The target is the pentacotripeptide-repeat region of a PRORP domain-containing protein from wheat, *Triticum aestivum*. Its site is a largely helical surface that mixes charged and nonpolar side chains.

Target sequence: MMEHNGLTPDEQSYTVLTGALCKAGRREEAYSFLVRKGVPLTKIQYTTLIDGFSKAGNSDIAAALIESMVSEGCTPDKYTYSVLLHALCKQKKLREAFPILDQMTQRGIKCTTVAYTTLMNEMLREGKEDRAKRMFDEMVS

The binder is a nanobody, numbered sequentially along its chain rather than by an antibody scheme.

Starting sequence: EVQLVESGGGLVQTGDSLRLSCAASGSTFDYGNFAWFRQAPGKQRELVARVGPFGVTKYADFAKVRFTISRDTAKQTVYLQMSSLRPEDTAVYYCAVGYYLQEYWGQGTQVTVSS

Co-folded model of the target and the binder:
């Protein structure tokens, strides 16, 4: 006879459902689901939420979540930063992108080529040629 | 843009309780990591407590037993419940939140605890 005390949600279960909810466009439910966890989120769980909100155009929320991630001692990776930067560019929020790019530079993390190209294009559209030139130099170095 | 307004400070006696409020505006309230800091005259500003969006709290050692940080999403407000107040708790109390890797501060509310 196999007896179980019932399954408790584990980190894998939280991660799988969070990902599924974000893919279904239900990122606020994914957020609420993780709030019930009551303990710190893993790097993967943070990144999944940040990706979901970023791709939905909720860059303010994604930025707030990356702040929480950092303040809890969970280090964002190149992918997490790049997804947020891309979303900010799509929303024409270059002013908000610069502090994030500066942090990546201080941490020795390079953006993806796509993120660099997107940022440079937006800087040129806004007449910020010197900044775009600096970014190109950083990309090829 | 985030705006923070503290309230609830005042003059109280040793042993009293006091609840500080931090009203926050902005669509990112639910997802923010909020903190209370304090600065006594002649001292450096120090962390009192913080609360993240997922319910994780952190307290300075002096606050662990006597203070409770909480957040009310419906009112977009963060609270600091202080009990068993002592003269050494006299300080300006500041609310803070992180936004785009910058920290935003309120103007502060004075708490004065007399003997």
């Amino acid at each position: 006879m196999m007896e179980h005390n019932g399954l408790t949600p584990d980190e894998q279960s939280y991660t799988v459902l969070t990902g599924a909810l974000c893919k279904a466009g239900r990122r606020e439910e994914a957020y609420s689901f993780l709030v019930r966890k009551g303990v710190p989120l893993t790097k993967i769980q943070y990144t999944t939420l940040i990706d979901g909100f970023s791709k939905a155009g909720n860059s303010d929320i994604a930025a707030a979540l990356i702040e929480s991630m950092v303040s809890e001692g969970c280090t964002p990776d190149k992918y997490t930063y790049s997804v947020l930067l891309h979303a900010l560019c799509k929303q024409k929020k270059l002013r908000e992108a610069f502090p994030i790019l500066d942090q990546m530079t201080q941490r020795g993390i390079k953006c993806t080529t796509v993120a660099y190209t997107t940022l440079m294009n937006e800087m040129l559209r806004e007449g910020k040629e010197d900044r775009a030139k600096r970014m190109f130099d950083e990309m090829v170095s | 843009e985030v705006q923070l307004v503290e309230s609830g400070g005042g003059l109280v006696q040793t042993g009293d309780s006091l609840r500080l409020s931090c009203a926050a505006s902005g669509s990112t309230f639910d997802y923010g990591n909020f903190a209370w800091f304090r600065q006594a005259p002649g001292k450096q500003r120090e962390l009192v407590a913080r609360v993240g969006p997922f319910g994780v709290t952190k307290y300075a050692d002096f606050a662990k037993v006597r203070f409770t940080i909480s957040r009310d999403t419906a009112k977009q407000t963060v609270y600091l419940q202080m009990s068993s107040l002592r003269p050494e708790d006299t300080a300006v109390y500041y609310c803070a939140v992180g936004y785009y890797l910058q920290e935003y501060w309120g103007q502060g509310t004075q708490v004065t605890v007399s003997s």

All structures and binding outcomes here are predicted, and none is measured. Substitutions always refer to the binder, and each mutant is made from, and compared with, the best design so far.

The first mutant combines Y99→E and Y100→F in CDR3. Both tyrosines hydrogen-bond to target D60, and Y100 also lies against A63, L88 and E96. Following these substitutions, the binder is predicted to bind much more weakly. No reliable pose emerges. Both hydroxyls are gone, and the new carboxylate may be repelled by D60.

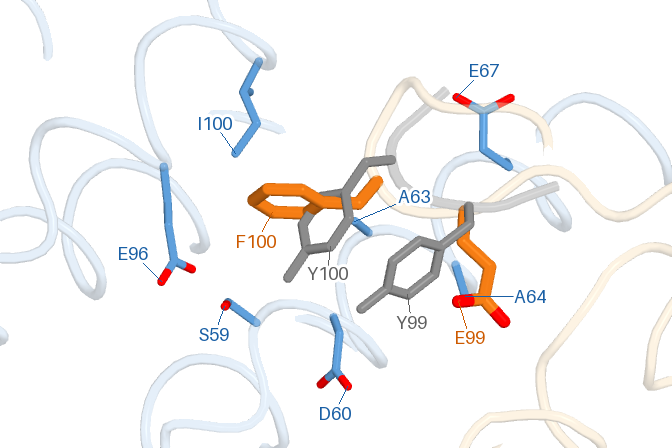
Y99→E and Y100→F near target D60, A63 and E96, with old side chains gray, new ones orange and target residues blue. Only one of the repeated predictions is pictured each time, with dashes for its possible hydrogen bonds; only those that persist from model to model count as bonds in the text.

Next come F54→H in CDR2 and L101→F in CDR3. F54 rests on a hydrophobic patch including target Y31, V35 and L65, while L101 meets E67, I100 and Q103. Predicted binding after this pair is far weaker. The complex cannot be modelled confidently, so histidine's polarity and phenylalanine's bulk both remain possible causes.

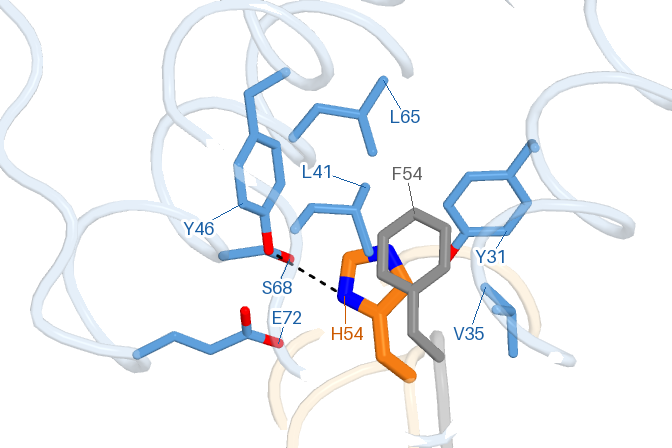
F54→H beside target Y31, V35, L41, Y46 and L65.

N33→S shortens a CDR1 residue touching target S68, while Y100→W enlarges the ring beside target D60. Introduced together, they produce essentially no change in computed binding. S33 makes a backbone hydrogen bond to S68. W100 loses the D60 hydrogen bond and the L88 contact but covers S59, D60, A63 and E96, so gains and losses may cancel.

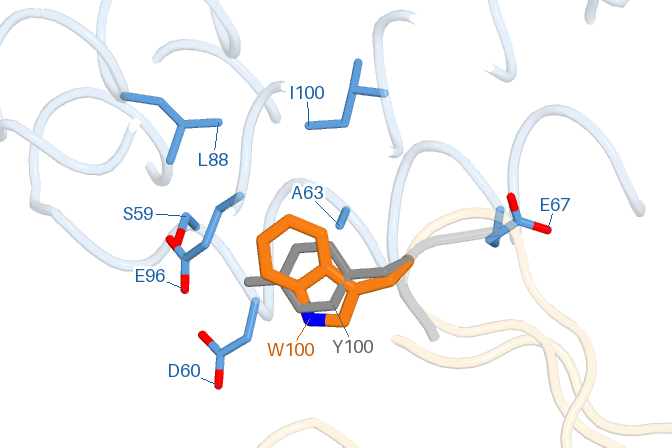
Y100→W among target S59, D60, A63, L88 and E96.

G98→N adds a side chain where CDR3 only grazes target E67. Following this substitution, the binder is predicted to bind much more strongly, and the mutant becomes the best design so far. N98 packs against E67, and binder L101 now reaches target I66. Asparagine probably fills a gap and may steady the loop by replacing a flexible glycine.

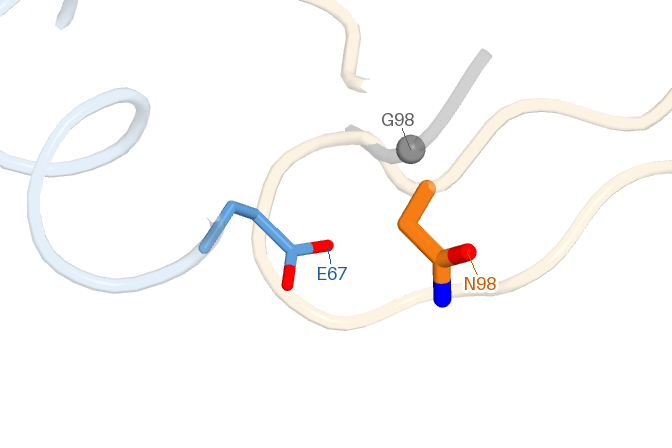
G98→N next to target E67.

Y31→N replaces a CDR1 ring now lying on target D60, I61 and A64, and G52→L alters a CDR2 position without steady contact. Modelled binding after these changes is stronger, and both are carried forward. N31 hydrogen-bonds to D60 and still touches I61, whereas L52 only brushes target Y31 and S68. Elsewhere, binder K58 gains a salt bridge to target E72, and Y100 a hydrogen bond to target K93. An amide plausibly suits the acidic D60, though the credit cannot be divided.

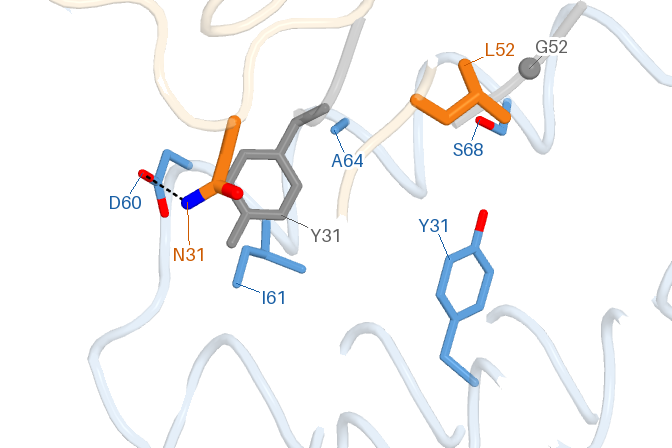
Y31→N and G52→L with target Y31, D60, I61, A64 and S68.

Another mutant pairs F54→K with Y100→Q. F54 now contacts target E28, Y31, F53 and I61; Y100 spans target S59, D60, A63, L88 and E96, hydrogen-bonding to K93 and the D60 backbone. Together the substitutions cause a large predicted loss in binding. No dependable pose is found, perhaps because flexible polar chains replace both packed rings.

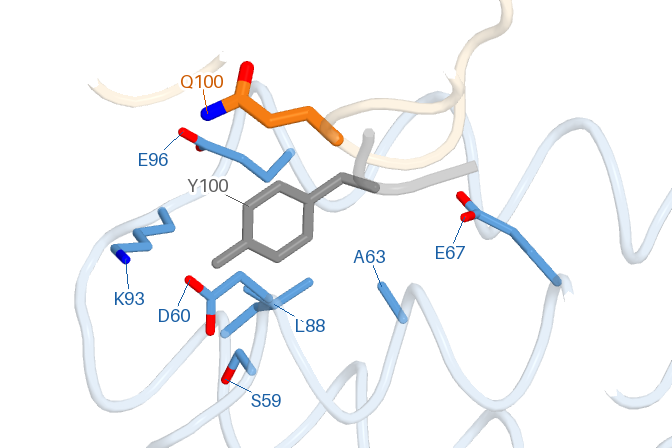
Y100→Q, laid onto the earlier design's pose, near target D60, L88, K93 and E96.

N33→D alters an amide that hydrogen-bonds to the backbone of target A64, and Y100→H shrinks the ring reaching K93. Following these changes, the binder is expected to bind far more weakly. Its placement is uncertain. Aspartate cannot donate that hydrogen bond, and histidine may be too short to match tyrosine.

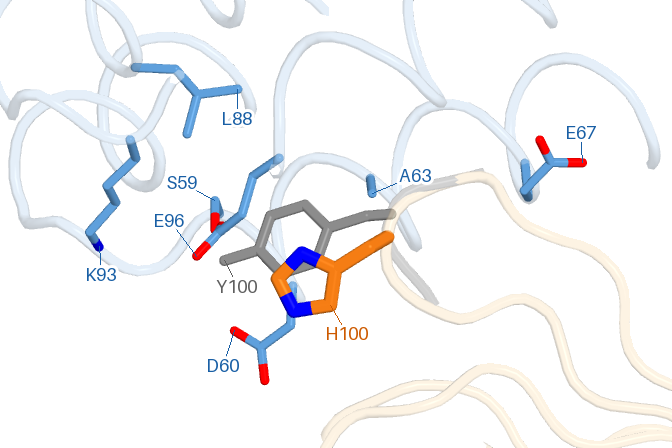
Y100→H near target D60, A63, K93 and E96.

N31→Y restores the original ring in place of the amide bonded to target D60, while Y100→R replaces the ring between D60 and E96. Computed binding after this pair is much weaker. Binder Y31 touches only target I61. R100 forms salt bridges with D60 and E96 but leaves S59, A63, L88 and K93, suggesting that charge pairing cannot offset the combined losses.

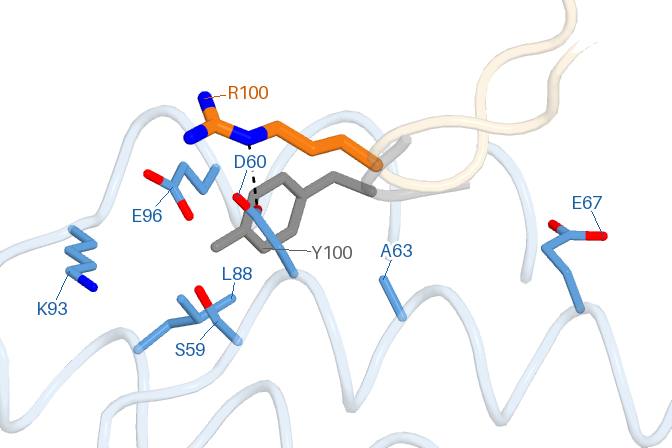
Y100→R among target D60, A63, L88, K93 and E96.

Y100→I removes the same broadly packed ring, and Q102→I changes a CDR3 residue resting on target P99. Introduced into the best design so far, they sharply reduce predicted binding. I102 keeps P99, but I100 of the binder reaches only target E96 and I100. Hydrophobicity alone seems insufficient at binder position 100.

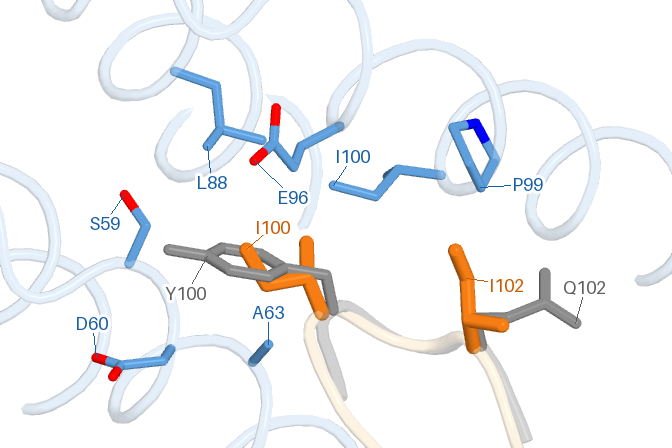
Y100→I and Q102→I with target D60, E96, P99 and I100.

F54→I replaces the ring on target E28, Y31, F53 and I61, and N98→L the amide against target E67. Following these substitutions, the binder is predicted to bind much more weakly. I54 retains only Y31, and L98 still meets E67. Binder Y100 gains a hydrogen bond to D60, but N31 leaves target I61 and N33 leaves A64. Leucine may suit the acidic neighbor poorly, and CDR1 appears to loosen.

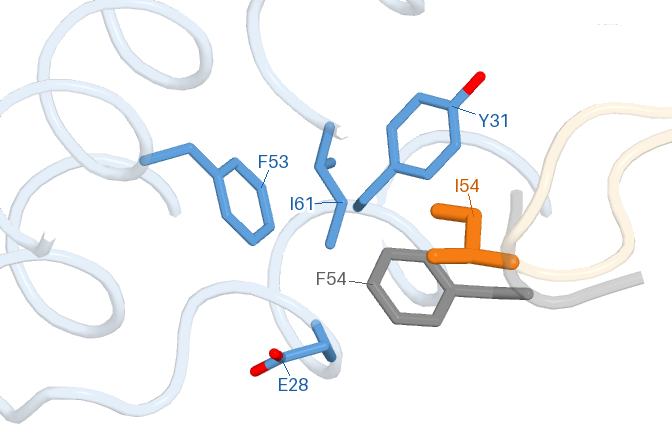
F54→I beside target E28, Y31, F53 and I61.

Y99→F affects a residue now barely reaching target D60, and L101→P one nestled among target I66, E67, P99, I100 and Q103. Expected binding after these changes is far weaker. No credible pose results. Proline lacks a backbone NH and leucine's reach, so it may disrupt the loop, although the lost hydroxyl could also matter.

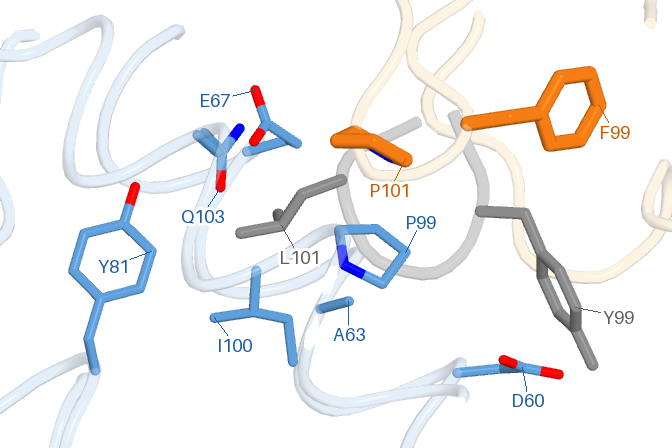
L101→P and Y99→F near target D60, E67, P99, I100 and Q103.

G32→H adds a CDR1 side chain where there is no stable contact, while F54→V trims the residue on target E28, Y31, F53 and I61. The pair yields a predicted gain in binding and is carried forward. H32 only skims target D60, and V54 keeps E28 and Y31. Binder P53 gains I61 and Y99 hydrogen-bonds to target E96, although Y100 loses its bond to the D60 backbone. The loops may settle differently, and position 54 evidently can do without a ring.

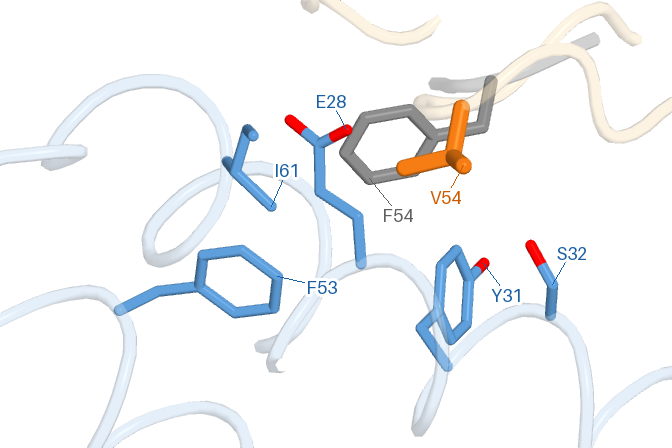
F54→V with target E28, Y31, F53 and I61.

N33→S shortens the residue now hydrogen-bonded to target E67 and the A64 backbone, and L52→W enlarges one grazing target Y31 and S68. Following these substitutions, the binder is predicted to bind more weakly. S33 keeps only E67, while W52 bonds to A64 and E67 and covers S68 and S71. Binder R50 gains a salt bridge to E67, but the K58 bridge to target E72 and the L101 backbone bond to E67 disappear. The new contacts may displace more useful ones.

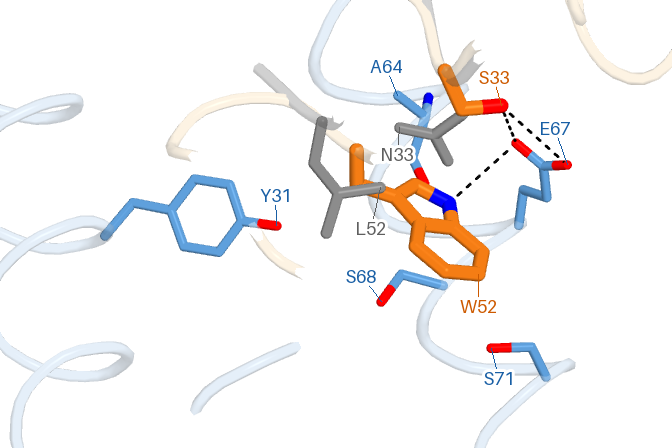
L52→W and N33→S near target A64, E67, S68 and S71.

P53→V changes a CDR2 residue on target I61 and A64, and Y100→R again replaces the ring bonded to target K93. Modelled binding after this pair is far weaker. V53 trades I61 for target Y31, and R100 scarcely reaches P99. Binder N31, N33 and Y99 lose their hydrogen bonds to D60, E67 and E96, respectively, suggesting a wider slippage.

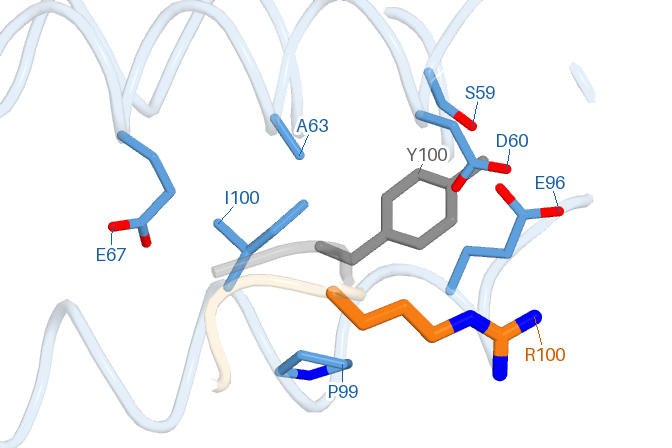
Y100→R with target D60, A63, E96 and P99.

Y100→W exchanges that ring for a larger one, while L101→A truncates the residue packed on target I66, E67, Y81 and I100. Together they produce a large computed loss in binding. W100 preserves the packing but not the K93 bond, and binder Y99 leaves E96. A101 touches P99, I100 and Q103 but gives up I66, E67 and Y81. Since tryptophan was tolerated in another background, the missing leucine is the likelier cause.

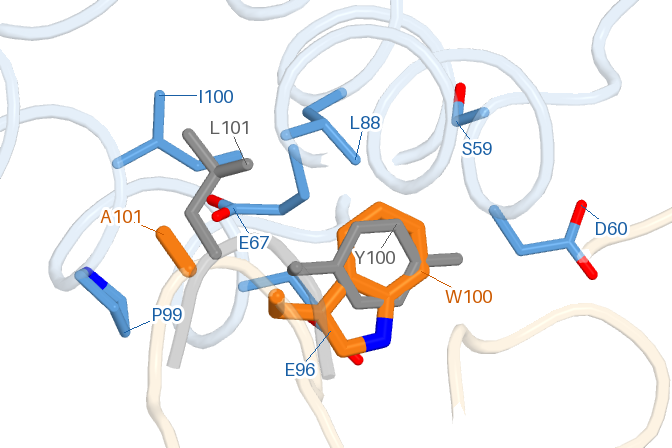
Y100→W and L101→A among target D60, E67, L88, E96 and I100.

The best design overall carries Y31→N, G32→H, G52→L, F54→V and G98→N. It is predicted to bind far more strongly than the start, through a confidently modelled interface.

Final sequence: EVQLVESGGGLVQTGDSLRLSCAASGSTFDNHNFAWFRQAPGKQRELVARVLPVGVTKYADFAKVRFTISRDTAKQTVYLQMSSLRPEDTAVYYCAVNYYLQEYWGQGTQVTVSS

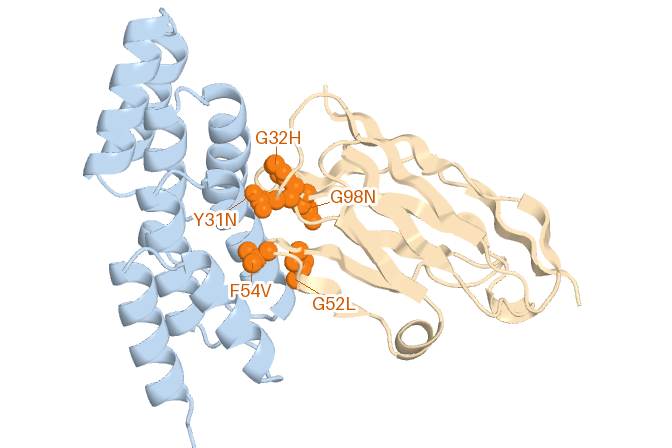
The final complex, with the target pale blue, the binder pale orange and side chains that differ from the start as orange spheres.

The predictions favor a binder anchored by CDR3: tyrosine at 100 spanning target D60 to E96, leucine at 101 against I66, Y81 and I100, and tyrosine at 99 bonding to E96. Asparagine at 98, beside target E67, is the only gain traced to a single substitution. Around this core, they favor neutral amides at 31 and 33 for target D60, A64 and E67, compact nonpolar residues at 53 and 54 for target I61 and Y31, and lysine at 58 opposite E72. On the evidence of paired substitutions, they disfavor smaller or charged residues at 100, any replacement tried for L101, acids at 33 or 99, and tryptophan at 52.